# Substitutions in a nanobody against Mini-ribonuclease 3

The target is Mini-ribonuclease 3 from Bacillota: MEQNQAPLCDRGQIQMLAYAYMGDALYDAFVRDRLIRRHPGETAHQLHLRAVRVVRCGAQAKTALGILDSLTPQERDIFRRGRNAKSPTVPKNADVGEYRLATGFEALLGYLHLHGNGERLQEILALCEAQGWEDE

The starting nanobody, numbered sequentially along its chain: QVQLVESGGGLVQAGGSLRLSCAASGFTFRYGAMAWYRQAPGKEREWVAAIALSTGWAKYADSVKGRFTISRDNAKNTVYLQMNSLKPEDTAVYYCYVSASGGYWGQGTQVTVSA

Backbone model:
Amino acid sequence: MEQNQAPLCDRGQIQMLAYAYMGDALYDAFVRDRLIRRHPGETAHQLHLRAVRVVRCGAQAKTALGILDSLTPQERDIFRRGRNAKSPTVPKNADVGEYRLATGFEALLGYLHLHGNGERLQEILALCEAQGWEDE
Amino acid sequence: QVQLVESGGGLVQAGGSLRLSCAASGFTFRYGAMAWYRQAPGKEREWVAAIALSTGWAKYADSVKGRFTISRDNAKNTVYLQMNSLKPEDTAVYYCYVSASGGYWGQGTQVTVSA
Repeated sequence: MEQNQAPLCDRGQIQMLAYAYMGDALYDAFVRDRLIRRHPGETAHQLHLRAVRVVRCGAQAKTALGILDSLTPQERDIFRRGRNAKSPTVPKNADVGEYRLATGFEALLGYLHLHGNGERLQEILALCEAQGWEDE
Repeated sequence: QVQLVESGGGLVQAGGSLRLSCAASGFTFRYGAMAWYRQAPGKEREWVAAIALSTGWAKYADSVKGRFTISRDNAKNTVYLQMNSLKPEDTAVYYCYVSASGGYWGQGTQVTVSA
């Protein structure tokens, strides 16, 4: 008998966390692309240290708050719903508020990507970079 | 090819004003962000201001807030930085930066603020 994992469907919350799952990869890829371009002489290890400072939950939370006023009402709604989604895992001793803000931010990025809003996604990512990252 | 050309730099006394321009070519002014960065001698390049091209939403570094204004003219493919109440600490090479499919820098324009 073939063992397949049955799909689990919690319509609202699984969908928001799935958007955040996608957004995490999108943001990580964007950050790596820009750090490589900004620091062309650095080793992969040096680039990794910079990237960690930008993609950690606290840094993402600050980034999201910094561009919140630039979001449309629909985008703010997606961000709020992602922030409010129940997460099955929150890191031990993590700031829950920062973790939820980061999840909302990632859900917004994933939502824009999966709904064909690639131009707006690129603009939001560009604004995140342009407001300065916490890697100073 | 994406090209960014800054202009409007120069020497000005403290308290004065300058307006920088950044003309873009090879890039469509619809979606993306443009920013001004600056680099003083012996220091790392620092962010100054950013603008969303589709909406005109702008954000500023604390050190320039209230004195500098970023704007864009999408018809001319140009971003501006109006710098008022200049201080010697504002002395730097100012760079225009566009973030779109990649990140692209202009050549820079020197701003020197004498005491």

All structures and binding outcomes here are computed, and none is measured.

## Candidate 1: p.Ser99Asp and p.Gly103Ser

Binder Ser99, in CDR3, hydrogen-bonds to target Arg34 and Glu129 and rests against Ala126, while Gly103 grazes target Arg34 and Arg37. The candidate is predicted to bind far worse than the start. Asp99 forms a salt bridge with Arg34 but sits near Glu129. That repulsion may outweigh both the bridge and Ser103's new hydrogen bond to Glu129.

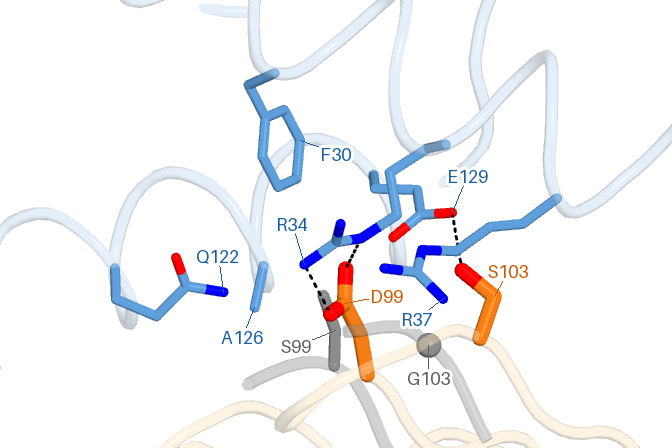
p.Ser99Asp and p.Gly103Ser, with old side chains gray, new ones orange, and target residues including Arg34 and Glu129 blue. Only one of the repeated predictions is pictured each time, with dashes for its possible hydrogen bonds; the text goes by what most predictions agree on, which may be fewer bonds.

## Candidate 2: p.Leu53Met and p.Gly103Leu

In CDR2, binder Leu53 brushes target Glu123, and Gly103 again grazes the two arginines. Predicted affinity is lower, so the start remains the running best. Met53's backbone bonds to Glu123 and Leu103 lies against target Arg34 and Arg38, while binder Ala50 leaves target Ala130. These contacts do not clearly explain the decline.

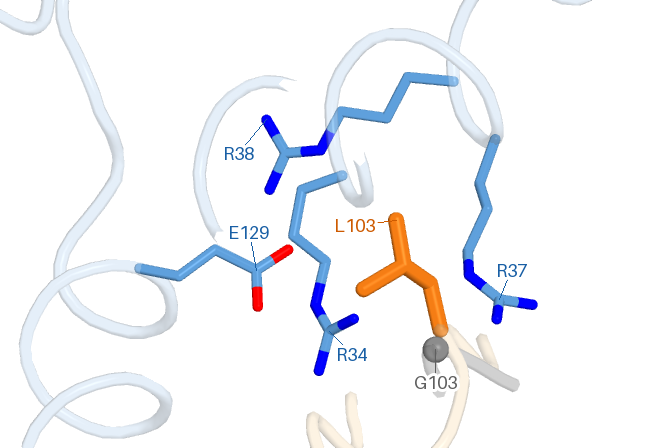
p.Gly103Leu beside target Arg34, Arg37 and Arg38.

## Candidate 3: p.Ala33Met, p.Gly102Asn and p.Gly103Ala

Binder Ala33, in CDR1, touches target Ala126 and Leu127. Gly102's backbone bonds to target Arg34, which Gly103 skims. Predicted binding is improved, and all three substitutions are carried forward. Met33 additionally reaches target Ala130, Asn102 hydrogen-bonds to target Arg37, and Ala103 meets Arg34. Fuller coverage of a nonpolar patch plausibly helps, though no substitution is tested alone.

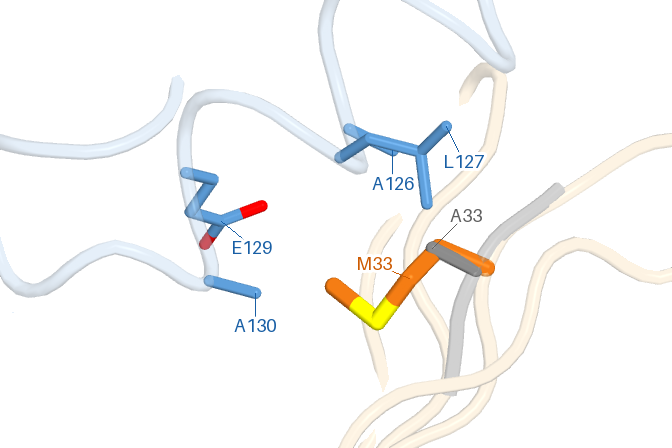
p.Ala33Met with target Ala126, Leu127 and Ala130.

## Candidate 4: p.Arg30Asp, p.Ile51Pro and p.Ser99Asn

Binder Arg30 forms a salt bridge with target Glu119, Ile51 brushes target Leu127, and Ser99 links target Arg34 and Glu129. The calculation strongly disfavors this candidate. It yields no reliable placement, so charge reversal near Glu119 and backbone distortion by proline are only possible causes.

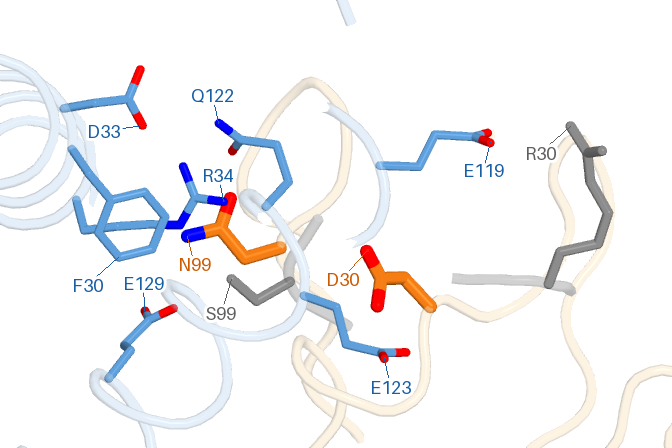
p.Ser99Asn and p.Arg30Asp overlaid on the earlier pose, with target Arg34, Glu119 and Glu129.

## Candidate 5: p.Phe29Ser and p.Thr55Asn

Binder Phe29 (CDR1) has no consistent target contact, and Thr55 (CDR2) just reaches target Arg120. The pair is predicted to be beneficial and joins the running best. Both new residues stay peripheral, but binder Tyr31 gains contact with target Glu123, and binder Trp57 with target Ile67. The benefit may be indirect, and comes despite losing Arg30's salt bridge.

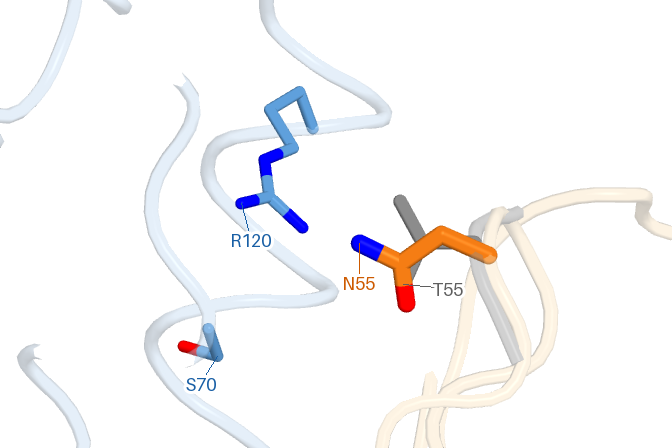
p.Thr55Asn near target Ser70 and Arg120.

## Candidate 6: p.Arg30Ile and p.Ser54Lys

Binder Arg30 now only grazes target Glu123, which Ser54 in CDR2 holds through both backbone and hydroxyl. Predicted affinity is much lower. Ile30 makes no lasting contact. Lys54 forms a salt bridge with Glu123, but the binder shifts and its Gly32 loses a backbone bond to that glutamate. Fit probably matters more here than complementary charge.

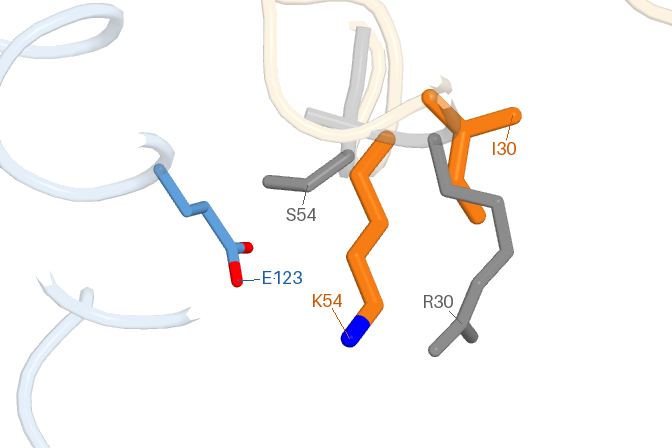
p.Ser54Lys and p.Arg30Ile with target Glu123, the old binder overlaid on the new pose.

## Candidate 7: p.Leu53Ile, p.Ala58Thr and p.Ser101Leu

Binder Leu53's backbone now bonds to target Glu123, Ala58 has no stable partner, and Ser101 skims target Arg34, Arg37 and Gln122. This candidate is predicted to bind better and becomes the running best. Contacts at these positions stay the same, but binder Asn55 and Lys59 gain hydrogen bonds to the target backbone at Ser70 and Ala130, respectively, suggesting better seating of CDR2.

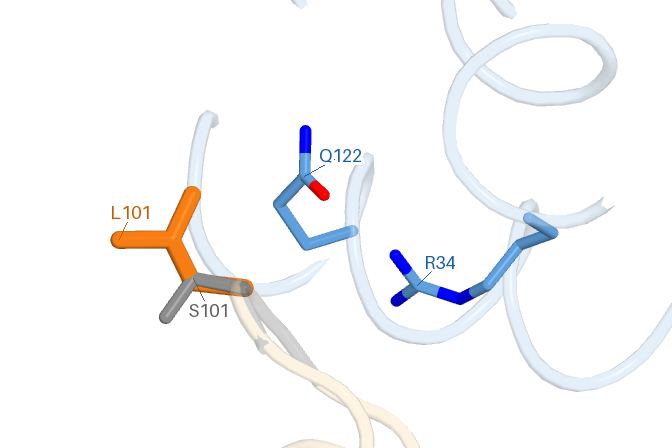
p.Ser101Leu near target Arg34 and Gln122.

## Candidate 8: p.Ile53His, p.Lys59Val and p.Leu101Tyr

Binder Lys59 lies against target Gly66 and Ala130, bonding to the latter. Ile53's backbone bonds to target Glu123, and Leu101 is peripheral. Predicted binding is sharply reduced. His53 keeps its bond and Tyr101 stays peripheral, but Val59 touches only target Gln131. Losing lysine's reach and amino group is a likely contributor.

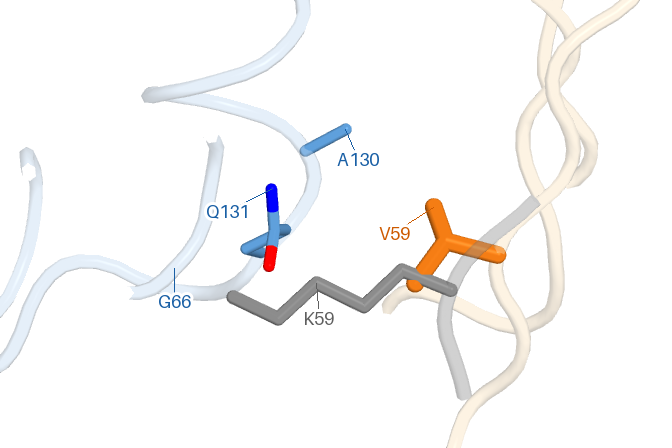
p.Lys59Val with target Gly66, Ala130 and Gln131.

## Candidate 9: p.Ser54Gly and p.Asn102Ser

Binder Ser54 bonds to target Glu123, and Asn102 to target Arg37. These substitutions are predicted to be strongly deleterious. Ser102 preserves the Arg37 bond, whereas Gly54 retains only its backbone bond, and binder Gly32 again releases Glu123. The missing hydroxyl may have organized this network.

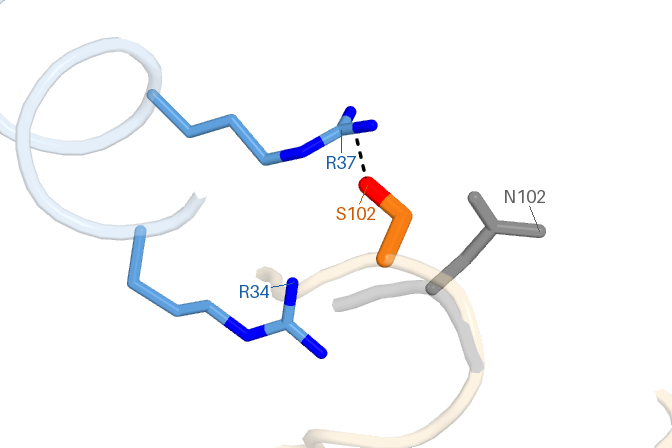
p.Asn102Ser beside target Arg34 and Arg37.

## Candidate 10: p.Lys59Ile and p.Tyr97Leu

Binder Lys59 spans target Gly66 and Ala130, while Tyr97 in CDR3 presses against target Glu129 and hydrogen-bonds to it. Predicted affinity is far lower. Ile59 meets only target Gln131, Leu97 loses steady contact, and binder Tyr37 and Ser99 lose hydrogen bonds. Aliphatic side chains apparently cannot sustain these polar links.

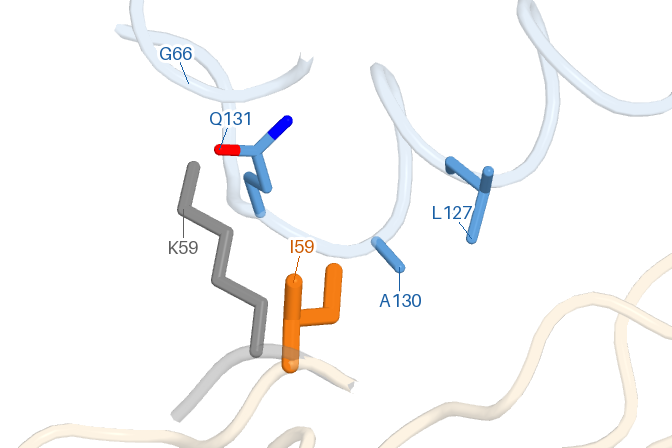
p.Lys59Ile with target Gly66, Ala130 and Gln131.

## Candidate 11: p.Tyr31His, p.Ala52Thr and p.Tyr97Phe

Binder Tyr31 covers target Glu119, Arg120 and Glu123, Ala52 touches target Leu127, and Tyr97 bonds to target Glu129. The combination is heavily disfavored by the calculation. With no dependable pose, contacts cannot explain why, though crowding at position 52 or loss of either tyrosine could contribute.

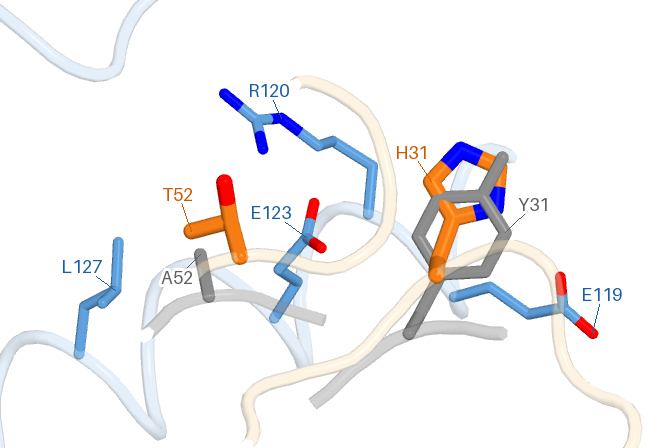
p.Tyr31His and p.Ala52Thr with target Glu119, Arg120, Glu123 and Leu127.

## Candidate 12: p.Met33Ala, p.Trp57Phe and p.Ala100Thr

Binder Met33 covers target Ala126, Leu127 and Ala130, and Trp57 covers target Ile67, Asp69, Ser70 and Leu127. Ala100's backbone bonds to target Arg34. The candidate is predicted to bind much worse. Thr100 keeps that bond, but Ala33 no longer reaches Ala130, nor Phe57 Ile67, and binder Asn55 and Lys59 lose their hydrogen bonds. The smaller side chains probably underfill the interface.

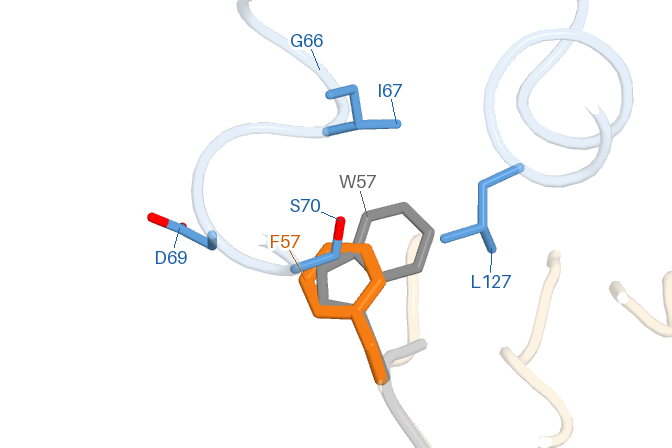
p.Trp57Phe with target Ile67, Asp69, Ser70 and Leu127.

## Candidate 13: p.Tyr31Arg, p.Ser54Glu and p.Asn102Ser

Binder Tyr31 and Ser54 converge on target Glu123, and Asn102 bonds to target Arg37. Predicted binding is greatly reduced. Ser102 keeps its bond, and salt bridges join Arg31 to target Glu119 and Glu123, and Glu54 to target Arg120. However, Glu54 sits near Glu123, which loses backbone bonds from binder Gly32 and Ile53, plausibly through repulsion and crowding.

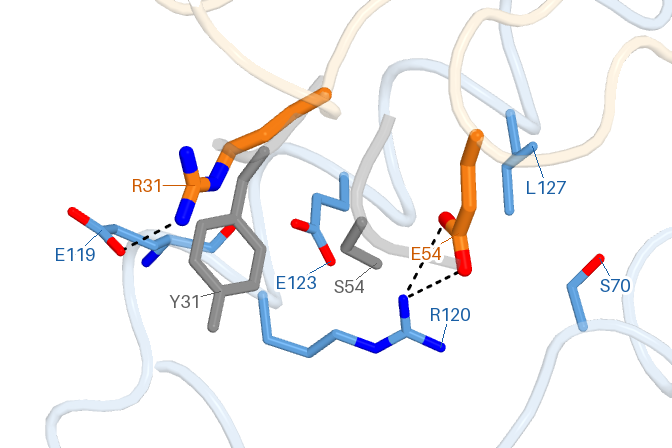
p.Tyr31Arg and p.Ser54Glu with target Glu119, Arg120 and Glu123.

## Candidate 14: p.Ser29Asp, p.Tyr31Met and p.Ile53Phe

Binder Ser29 brushes target Glu119, while Tyr31's ring and Ile53's backbone engage target Glu123. Predicted affinity is much lower. None of the new residues holds a target contact, and binder Gly32 loses its bond. Added negative charge and altered shapes may dislodge the loops from this acidic stretch.

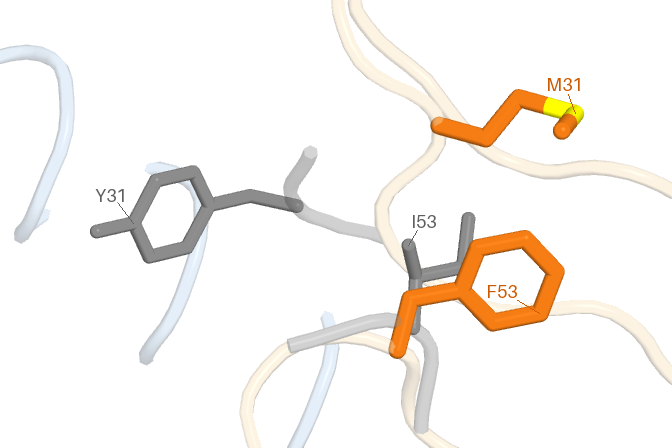
p.Tyr31Met and p.Ile53Phe, with the old binder overlaid on the new pose and no target residue within drawing range.

## Candidate 15: p.Ser54Arg, p.Ala100Leu and p.Leu101Thr

Binder Ser54 holds target Glu123, Ala100's backbone bonds to target Arg34, and Leu101 skims that arginine. The set is predicted to be strongly deleterious. Leu100 and Thr101 both make backbone bonds to Arg34, but Arg54 merely leans on Glu123. Gly32's bond disappears, as in every candidate replacing Ser54, suggesting a specific need for serine.

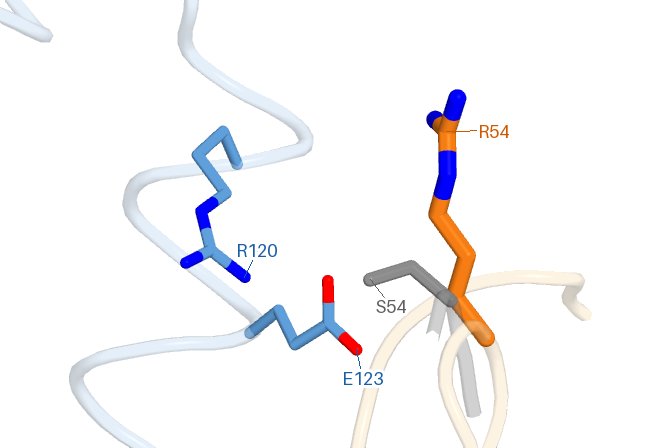
p.Ser54Arg beside target Arg120 and Glu123.

## What the predictions favor

Candidate 7 is the overall best, with a confidently modelled interface and far better predicted binding than the start. It carries p.Phe29Ser, p.Ala33Met, p.Leu53Ile, p.Thr55Asn, p.Ala58Thr, p.Ser101Leu, p.Gly102Asn and p.Gly103Ala.

Its sequence: QVQLVESGGGLVQAGGSLRLSCAASGFTSRYGMMAWYRQAPGKEREWVAAIAISNGWTKYADSVKGRFTISRDNAKNTVYLQMNSLKPEDTAVYYCYVSALNAYWGQGTQVTVSA

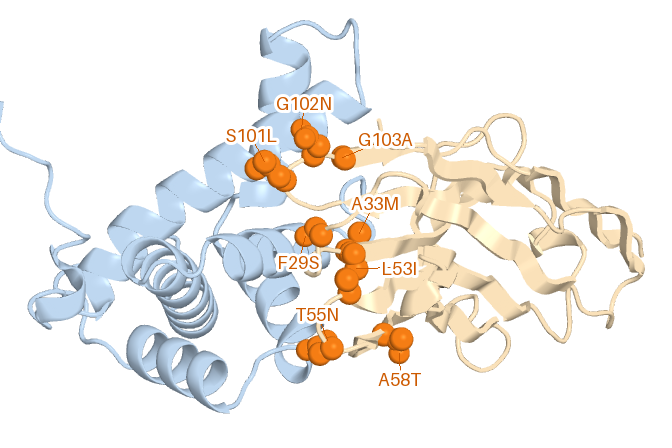
The final complex, target pale blue and binder pale orange, with substituted side chains as orange spheres.

Because substitutions come in groups, individual preferences remain inferences. The predictions favor surrounding target Glu123 with the binder's aromatic Tyr31, the small hydroxyl side chain of Ser54, and backbone bonds from positions 32, 53 and 54. They favor large hydrophobic residues, Met33 and Trp57, around target Leu127, and a long hydrogen-bond donor, Lys59, reaching target Ala130. Uncharged polar groups on binder Tyr37, Tyr97, Ser99 and Asn102 suit the mixed charges of target Arg34, Arg37, Arg38 and Glu129.

The predictions disfavor acidic residues beside target Glu123 or Glu129, shorter side chains at binder positions 33, 57, 59 and 97, and salt bridges gained at the expense of the backbone hydrogen bonds to Glu123.